# Designing a minibinder against a Bacteroidota L,D-TPase catalytic domain-containing protein

Target sequence: MKYCLCVLTLSLIFFSSTSFHRRVVSGTGGYYIIIDKSDYELQVYDREGWLVSYPVVFGNKDQGDKLYQGDRRTPEGNFTIASKRVHEKWDRMMLLDYPTPVDVENFNKRKQQGLIPAGATLGGGIGIHGTWPHEDYAIDRYLNWTQGCISMKNTDVEDMYRFIPVGTRVTIRK

Starting binder: MSPAERIEQEALLAVLRLVKRMEDALAEMRGDGEFIRRRRRKYKRQLERVKNNPALLARMMKALRDARKRAVMQ

In silico complex, binder last:
């Protein structure tokens, strides 16, 4: 195998790229994530384009946008990874900043219109995480077992966890 | 093993897991519905992109090096 023949040309000339001070938002590593609910797929992009993809599953029953806590839907929209941690049950957790201000606004409109139960809340705690130990078959079988989170195979979430920083943008679409 | 060699090994394993996952998915897919056909086309295209993109390994190595630097810097 000849994959070890990469030329090691180390260059330390990137110092002039310090313009991050004005906007220290997401994308520090230049990554973004697109989660496609209809394709059961999470795609990672860097500045060069597509980098890697992973199969994922979601919440229960419906691929529409999340309306309130307890509807078990996975939210749609634009999010940011807010935190990362090792998880006792599901291997790794990359928590999203759901609900965003847009989610709150939409929730209030639906409540005013009578489209959701009167006592409903918006919820939280939506993230990207693994599965039960040694139960990756749920991903292969498209079993939407979560209460709204995005679930990956444990080895896949471990791979992504290694290089995806907090602040990475995540778009979830139907 | 040196840190550089460890990063190269980890990046290679990540690329190999990606390829194996897509190949296994293609081999396991059953049915001829629109969803399954779309998934097959997508996986075949992605496998070709990996095979025709020698820079993918280098991009993964960079991702892992950058992540290591962030961890060392706190």
């Amino acid at each position: 195998m000849k994959y070890c023949l990469c030329v090691l040309t180390l260059s330390l000339i990137f110092f002039s790229s310090t313009s991050f001070h004005r906007r220290v938002v997401s994308g520090t590593g230049g990554y973004y994530i697109i989660i496609d609910k209809s394709d059961y797929e999470l795609q990672v992009y860097d500045r060069e384009g597509w980098l890697v993809s992973y199969p994922v599953v979601f919440g229960n029953k419906d691929q529409g946008d999340k309306l309130y806590q307890g509807d078990r839907r996975t939210p749609e929209g634009n999010f940011t990874i807010a935190s990362k941690r090792v998880h006792e049950k599901w291997d790794r957790m990359m928590l999203l900043d759901y609900p965003t201000p847009v989610d709150v606004e939409n929730f209030n409109k639906r409540k005013q219109q009578g489209l959701i139960p009167a006592g409903a809340t918006l919820g939280g705690g939506i993230g990207i995480h693994g599965t039960w130990p040694h139960e990756d078959y749920a991903i292969d079988r498209y079993l939407n077992w979560t209460q709204g989170c995005i679930s990956m195979k444990n080895t896949d979430v471990e791979d992504m966890y290694r290089f995806i920083p907090v602040g990475t943008r995540v778009t979830i679409r139907k | 093993m040196s840190p550089a060699e460890r990063i190269e090994q980890e990046a290679l394993l990540a690329v190999l897991r990606l390829v194996k996952r897509m190949e296994d998915a293609l081999a396991e897919m059953r049915g001829d519905g629109e969803f399954i056909r779309r998934r097959r086309r997508k996986y075949k295209r992605q496998l070709e992109r990996v095979k025709n993109n020698p820079a993918l390994l280098a991009r993964m190595m960079k991702a892992l090096r950058d992540a290591r630097k962030r961890a060392v810097m706190q």

All structures and outcomes described here were predicted by computer, and none was measured in the lab.

## Mutant 1

The first edit was Arg59 to Asn, in the binder's third helix. The arginine formed a salt bridge with the target's Asp46, lay against its Glu48 and Leu51, and hydrogen-bonded to the backbone of its Gly49 and Trp50. The edit was computed to be strongly unfavorable, and the starting design remained the reference. The mutant could not be placed reliably, probably because short, neutral asparagine can neither reach that backbone nor pair with the acid.

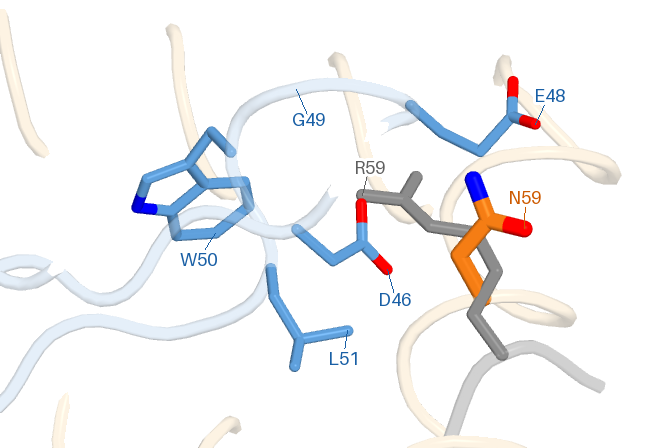
Arg59 to Asn on the reference pose near target Asp46, Gly49 and Trp50, with the old side chain gray, the new one orange and target residues blue. Dashes in these pictures mark polar contacts in a single prediction; the description keeps to bonds found in a majority of the models.

## Mutant 2

Glu8, in the binder's first helix, had no consistent contact with the target and was changed to Tyr. This was computed to be unfavorable. The tyrosine found no lasting partner either, so the contacts left the result unexplained.

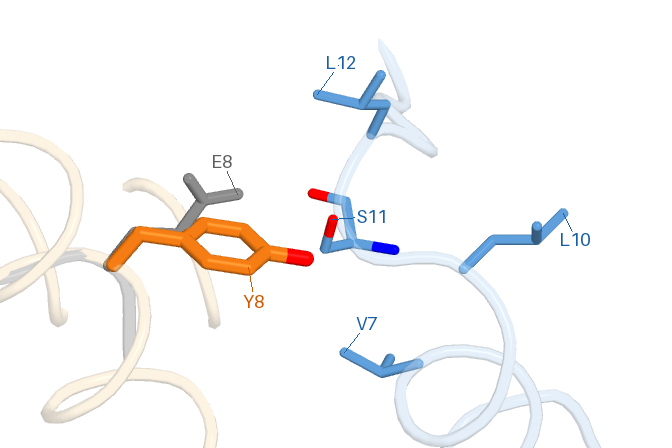
Glu8 to Tyr near target Val7, Leu10, Ser11 and Leu12, with the old binder overlaid on the new pose.

## Mutant 3

Arg38 to Val replaced a second-helix residue that paired with the target's Asp39 and hydrogen-bonded to the backbone of its Ser38. The outcome was computed to be strongly unfavorable. No dependable binding mode emerged, likely because valine offers the aspartate no charge and also suits helices poorly.

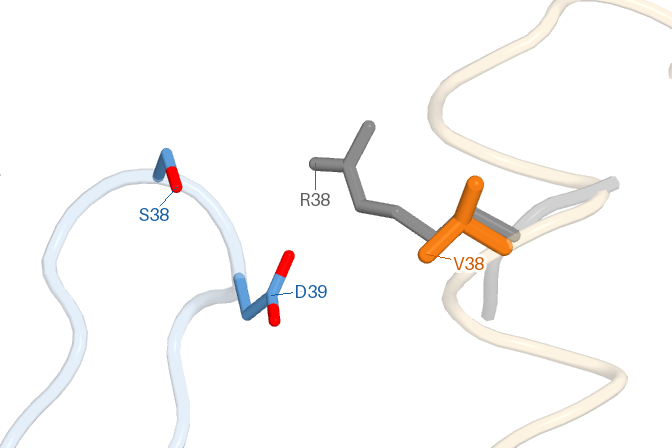
Arg38 to Val, overlaid on the reference pose beside target Ser38 and Asp39.

## Mutant 4

In the first helix, Arg21 became Met. The arginine had formed a salt bridge with the target's Asp156, rested against its Tyr54 and Pro55, and hydrogen-bonded to its Ser53 backbone. This edit was computed to be highly unfavorable. The binder shifted, and methionine kept only the Pro55 contact. Length alone apparently could not replace a charged, hydrogen-bonding tip.

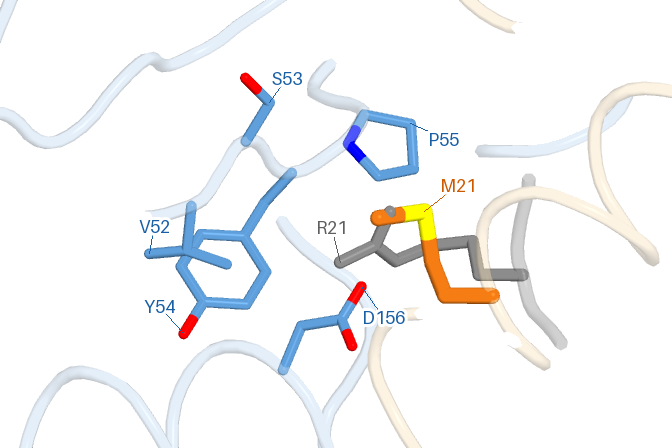
Arg21 to Met with target Ser53, Tyr54, Pro55 and Asp156.

## Mutant 5

Arg39 to Gln altered a second-helix residue that leaned on the target's Asp39 and hydrogen-bonded to its backbone. The edit was computed to be favorable, and this mutant became the reference.

Glutamine kept the backbone bond, added hydrogen bonds to the side chains of the target's Asp39 and Tyr142, and lay against that tyrosine. Elsewhere, binder Arg59 gained a salt bridge to target Glu48, while binder Lys42 lost one to target Glu41. Arg39 had formed no salt bridge, so a compact amide may have fitted better among the binder's many positive charges.

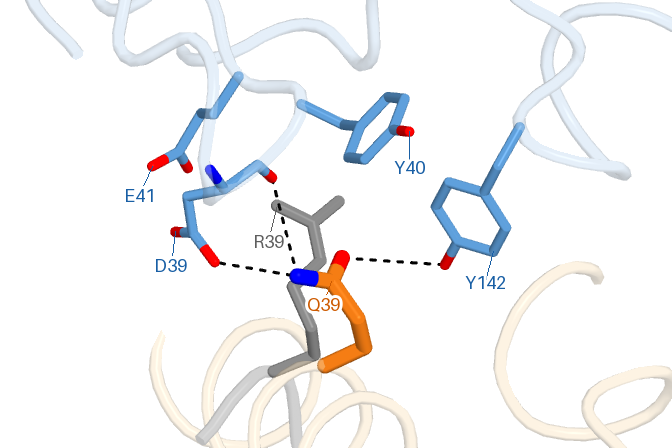
Arg39 to Gln with target Asp39, Tyr40, Glu41 and Tyr142.

## Mutant 6

Glu28 to Met, Met29 to Val, Arg38 to Glu and Arg59 to Glu came together. On the target, Glu28 sat near the like-charged Asp140, Met29 grazed Tyr142, Arg38 paired with Asp39, and Arg59 with Asp46 and Glu48. The set was computed to be strongly unfavorable, and its placement was uncertain. Pointing acids at acids was a plausible cause, although no edit was isolated.

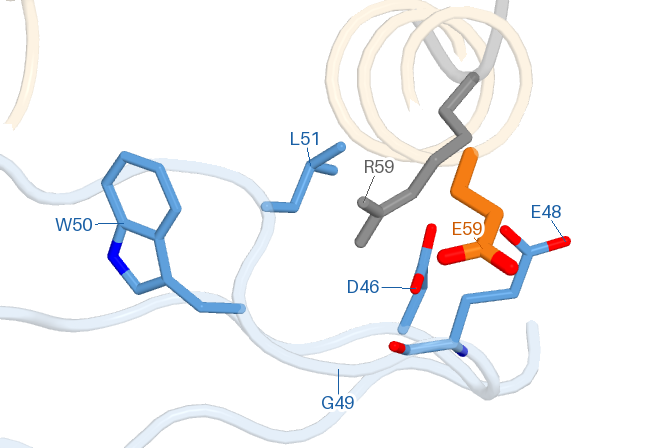
Arg59 to Glu, overlaid on the reference pose near target Asp46, Glu48 and Trp50.

## Mutant 7

Arg59 to Val replaced the arginine engaging the target's loop from Asp46 to Trp50. It was computed to be very unfavorable, with no trustworthy pose. A small hydrocarbon side chain presumably left the loop's acids and backbone carbonyls without a partner.

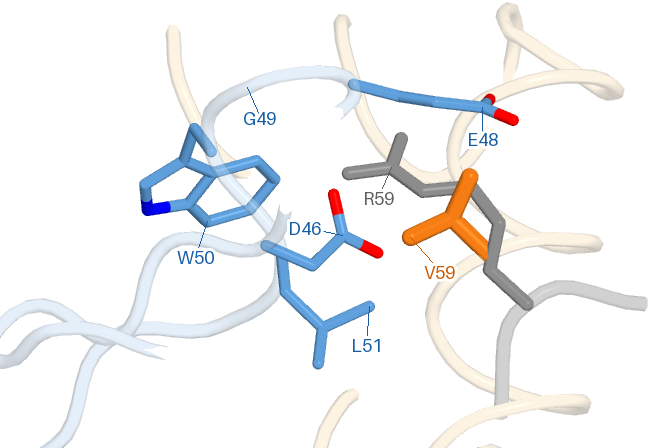
Arg59 to Val, overlaid on the reference pose near target Asp46, Gly49 and Trp50.

## Mutant 8

Arg49, which lay against the target's Trp50 from the second helix, was changed to Lys. The effect was computed to be about neutral, and the edit was not kept. Lysine held the same contact, suggesting that either long chain could cover the ring. The binder's Gln39 lost its hydrogen bond to target Tyr142, with no evident net cost.

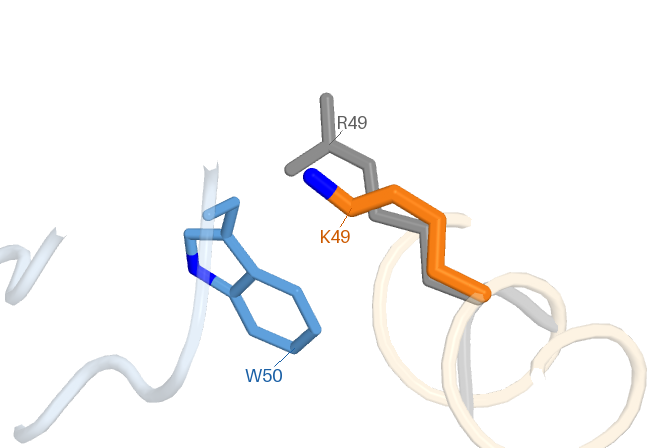
Arg49 to Lys beside target Trp50.

## Mutant 9

Arg59 to Asn was tried again, now with Gln39 present and the arginine bridging the target's Asp46 and Glu48. Once more it was computed to be strongly unfavorable, and the binder's position was unresolved. Gln39 evidently could not make up for the missing arginine.

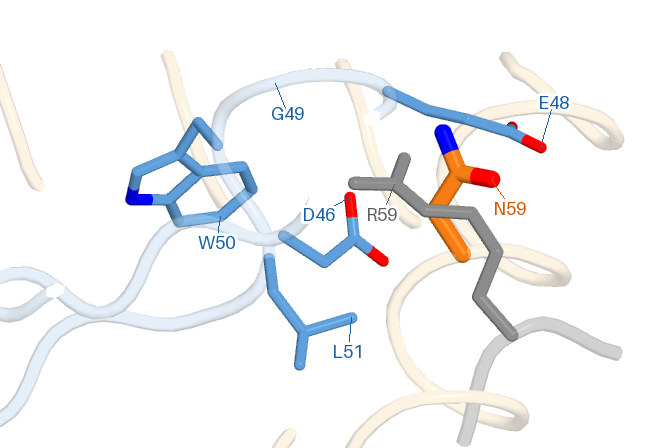
Arg59 to Asn, overlaid on the reference pose near target Asp46, Glu48 and Gly49.

## Mutant 10

Ala63 to Met enlarged a third-helix residue that touched the target's Phe163. This was computed to be unfavorable. Methionine reached the target's Tyr31 and Leu51 as well as Phe163, but the binder moved and its Gln39 lost side-chain bonds to target Asp39 and Tyr142. The added bulk may have pushed the binder out of position.

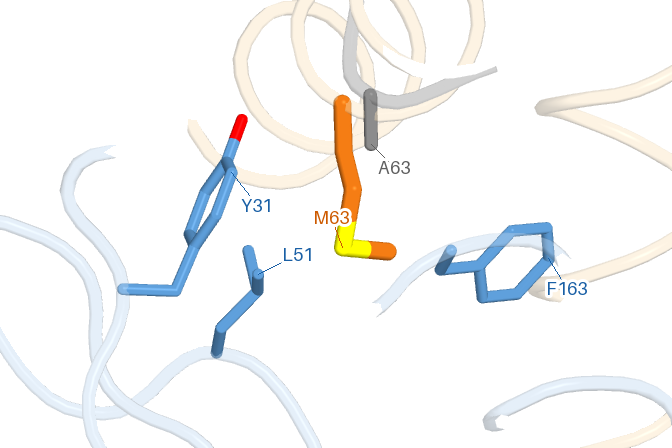
Ala63 to Met among target Tyr31, Leu51 and Phe163.

## Mutant 11

The edits were Arg38 to Ile, Lys42 to Asn, Tyr43 to Ser and Arg59 to Lys. Arg38 and Lys42 had paired with the target's Asp39, Tyr43 had brushed its Pro55 and Tyr142, and Arg59 had held its Asp46 loop. Together they were computed to be highly unfavorable.

The binder adopted a different pose. On the target, Ile38 met Tyr40 and Tyr142, Asn42 bonded to the Asp39 backbone, and Ser43 touched Thr18. Lys59 paired with Asp46 and Glu48 but made no backbone bonds. Losing those bonds or the charges facing Asp39 could have been responsible.

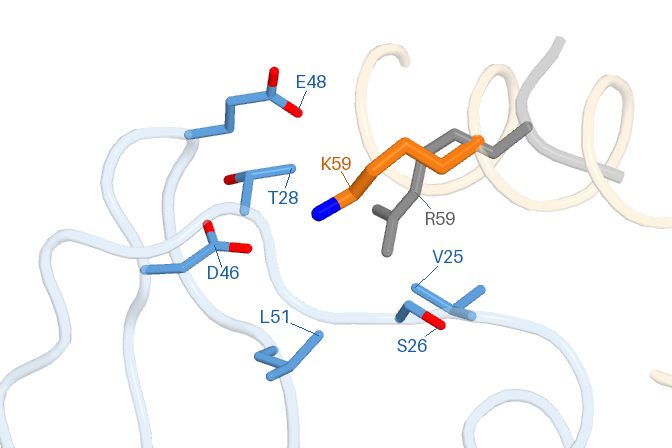
Arg59 to Lys near target Val25, Asp46 and Glu48, with the old binder overlaid on the new pose.

## Mutant 12

Arg38, salt-bridged to the target's Asp39, became Lys. This was computed to be roughly neutral, leaving the reference unchanged. Lysine preserved the salt bridge. Taken with the valine result, that suggested the position needed a long, positive side chain, though not specifically arginine.

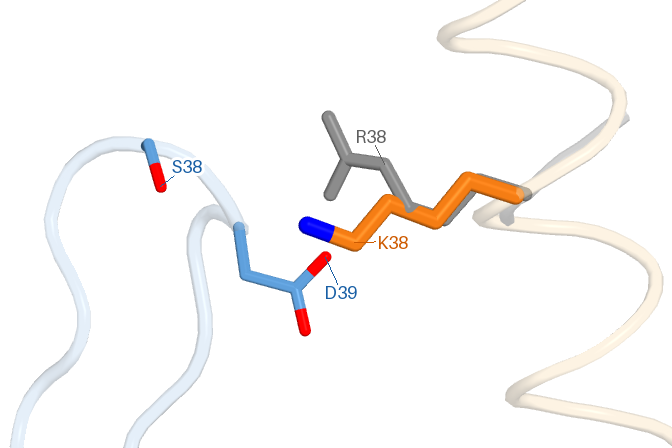
Arg38 to Lys beside target Ser38 and Asp39.

## Mutant 13

This mutant combined Tyr43 to His, Leu56 to Ile, Arg59 to Lys and Ala63 to Gly. On the target, the old residues respectively skimmed Pro55 and Tyr142, touched Leu51, held the Asp46 loop and met Phe163. The combination was computed to be strongly unfavorable, and no reliable complex was predicted. Losing Arg59 was one suspect, but glycine could also have weakened the third helix.

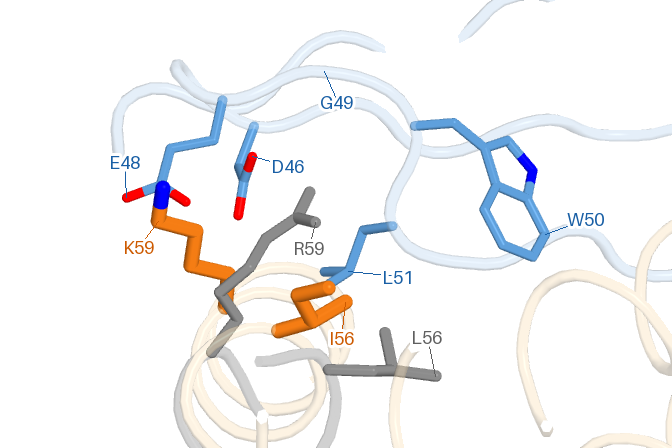
Arg59 to Lys and Leu56 to Ile, overlaid on the reference pose near target Asp46, Trp50 and Leu51.

## Mutant 14

Glu28 to Ala, Gln46 to Lys, Arg49 to Gln and Val50 to Tyr were made together. Glu28 had been close to the target's Asp140, Gln46 had hydrogen-bonded to its Glu41, and Arg49 and Val50 had rested on its Trp50. The set was computed to be favorable and became the new reference.

Lys46 formed a salt bridge with the target's Glu41, hydrogen-bonded to its Ser53 and lay against its Trp50. Gln49 and Tyr50 also covered that tryptophan, and Tyr50 bonded to the target's Leu51 backbone. Ala28 made no regular contact. As the pose shifted, binder Arg21 took over the salt bridge to target Asp159 from binder Arg17, giving up target Pro55 and the Ser53 backbone. Better charge matching and an aromatic partner for Trp50 may both have helped, but no single edit could be credited.

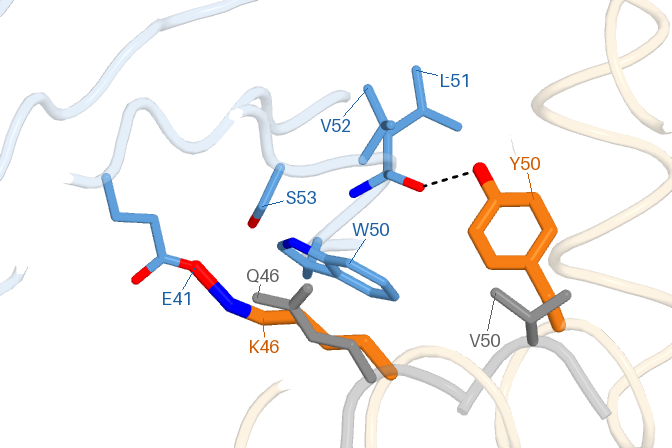
Gln46 to Lys and Val50 to Tyr with target Glu41, Trp50, Leu51 and Ser53.

## Mutant 15

Arg30, in a binder loop without persistent target contacts, was changed to Glu. The charge reversal was computed to be essentially neutral and was not carried forward. Glutamate only grazed the target's Arg141, probably too lightly to matter.

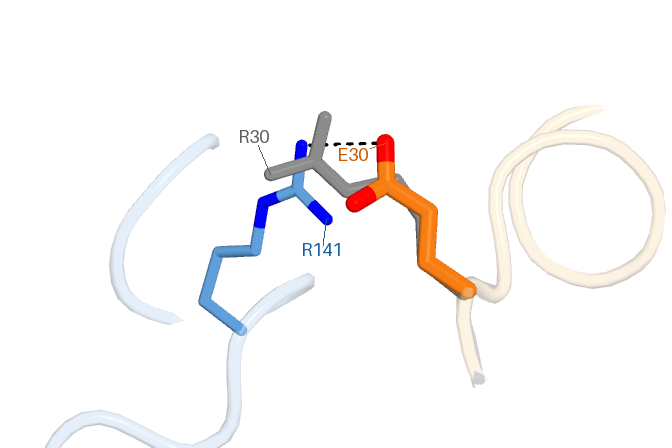
Arg30 to Glu near target Arg141.

## Mutant 16

Ser2 to Thr changed a residue at the binder's N-terminus that had no regular target partner. It too was computed to be about neutral and was not kept. The pose moved, but threonine likewise stayed unengaged.

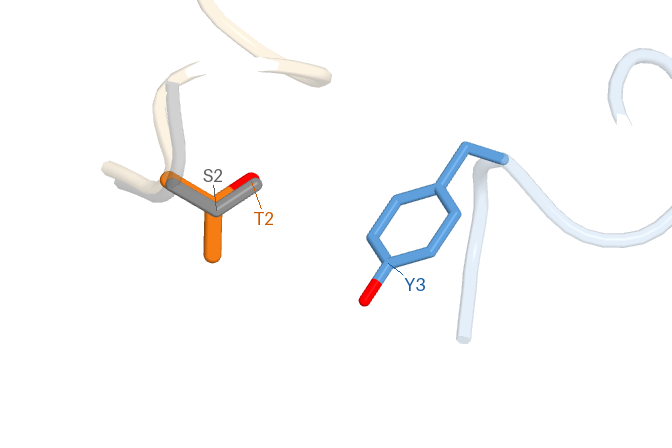
Ser2 to Thr near target Tyr3, with the old binder overlaid on the new pose.

## Mutant 17

Arg30 to Lys, Ile36 to Ala, Arg38 to Gln and Arg59 to Lys were combined. Arg30 had no stable partner, Ile36 brushed the target's Tyr142, Arg38 paired with its Asp39, and Arg59 held its Asp46 loop. The result was computed to be strongly unfavorable.

Lys30, Ala36 and Gln38 made no lasting contacts. Lys59 paired with the target's Asp46 and Glu48 but lacked the bonds to its Gly49 and Trp50 backbone. Arginine's broad guanidinium group may be needed to serve acid and backbone at once, although the lost salt bridge at binder position 38 could also explain the result.

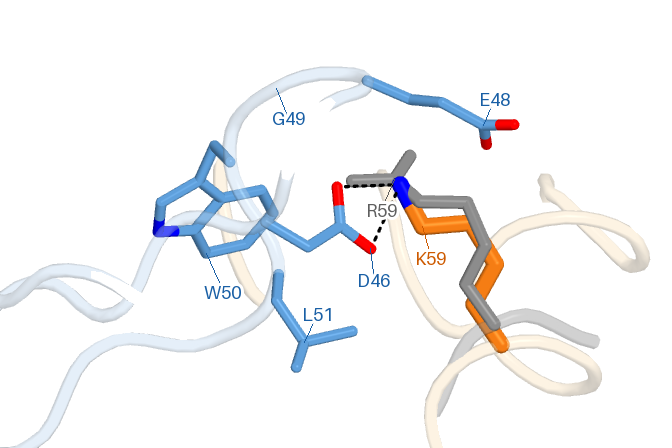
Arg59 to Lys with target Asp46, Glu48, Gly49 and Trp50.

## What the predictions favor

Mutant 14 was the best design overall, carrying Glu28 to Ala, Arg39 to Gln, Gln46 to Lys, Arg49 to Gln and Val50 to Tyr. It was computed to be far more favorable than the start, with a confidently predicted interface.

Final binder: MSPAERIEQEALLAVLRLVKRMEDALAAMRGDGEFIRRQRRKYKRKLEQYKNNPALLARMMKALRDARKRAVMQ

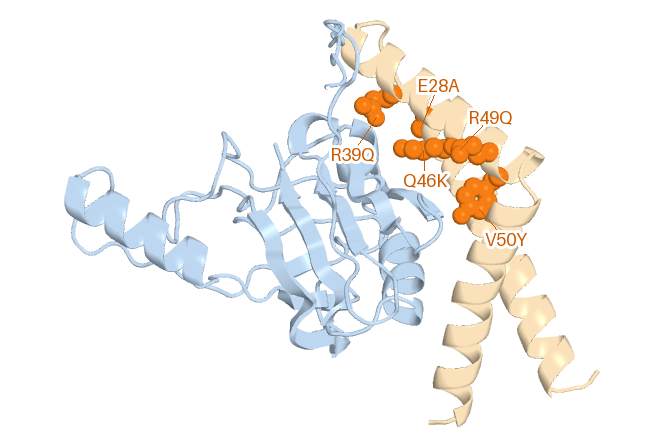
The final complex, with the target pale blue, the binder pale orange and side chains that differ from the start as orange spheres.

The predictions favored long, positive side chains facing the target's acids. Binder Arg59 served target Asp46 and the adjoining backbone, and every replacement fared badly, though lysine and glutamate were tried only alongside other edits. Binder Arg21 paired with target Asp156 and Asp159, and either Arg or Lys at binder position 38 suited target Asp39. Binder Lys42 and Lys46 met target Glu41. Charge was not needed everywhere, since glutamine outdid arginine at binder position 39.

Rings and hydrophobic side chains supplied much of the remaining contact. The binder's Tyr50, Leu56 and Met60 covered the target's Trp50 to Val52 stretch, and its Phe35 met target Tyr40 and Tyr142, though none of these was tested alone. Against target Phe163, small Ala63 was preferred to methionine.

The predictions argued against removing positive charge from binder positions 21, 38 or 59, and against adding bulk at position 63 just to gain contacts.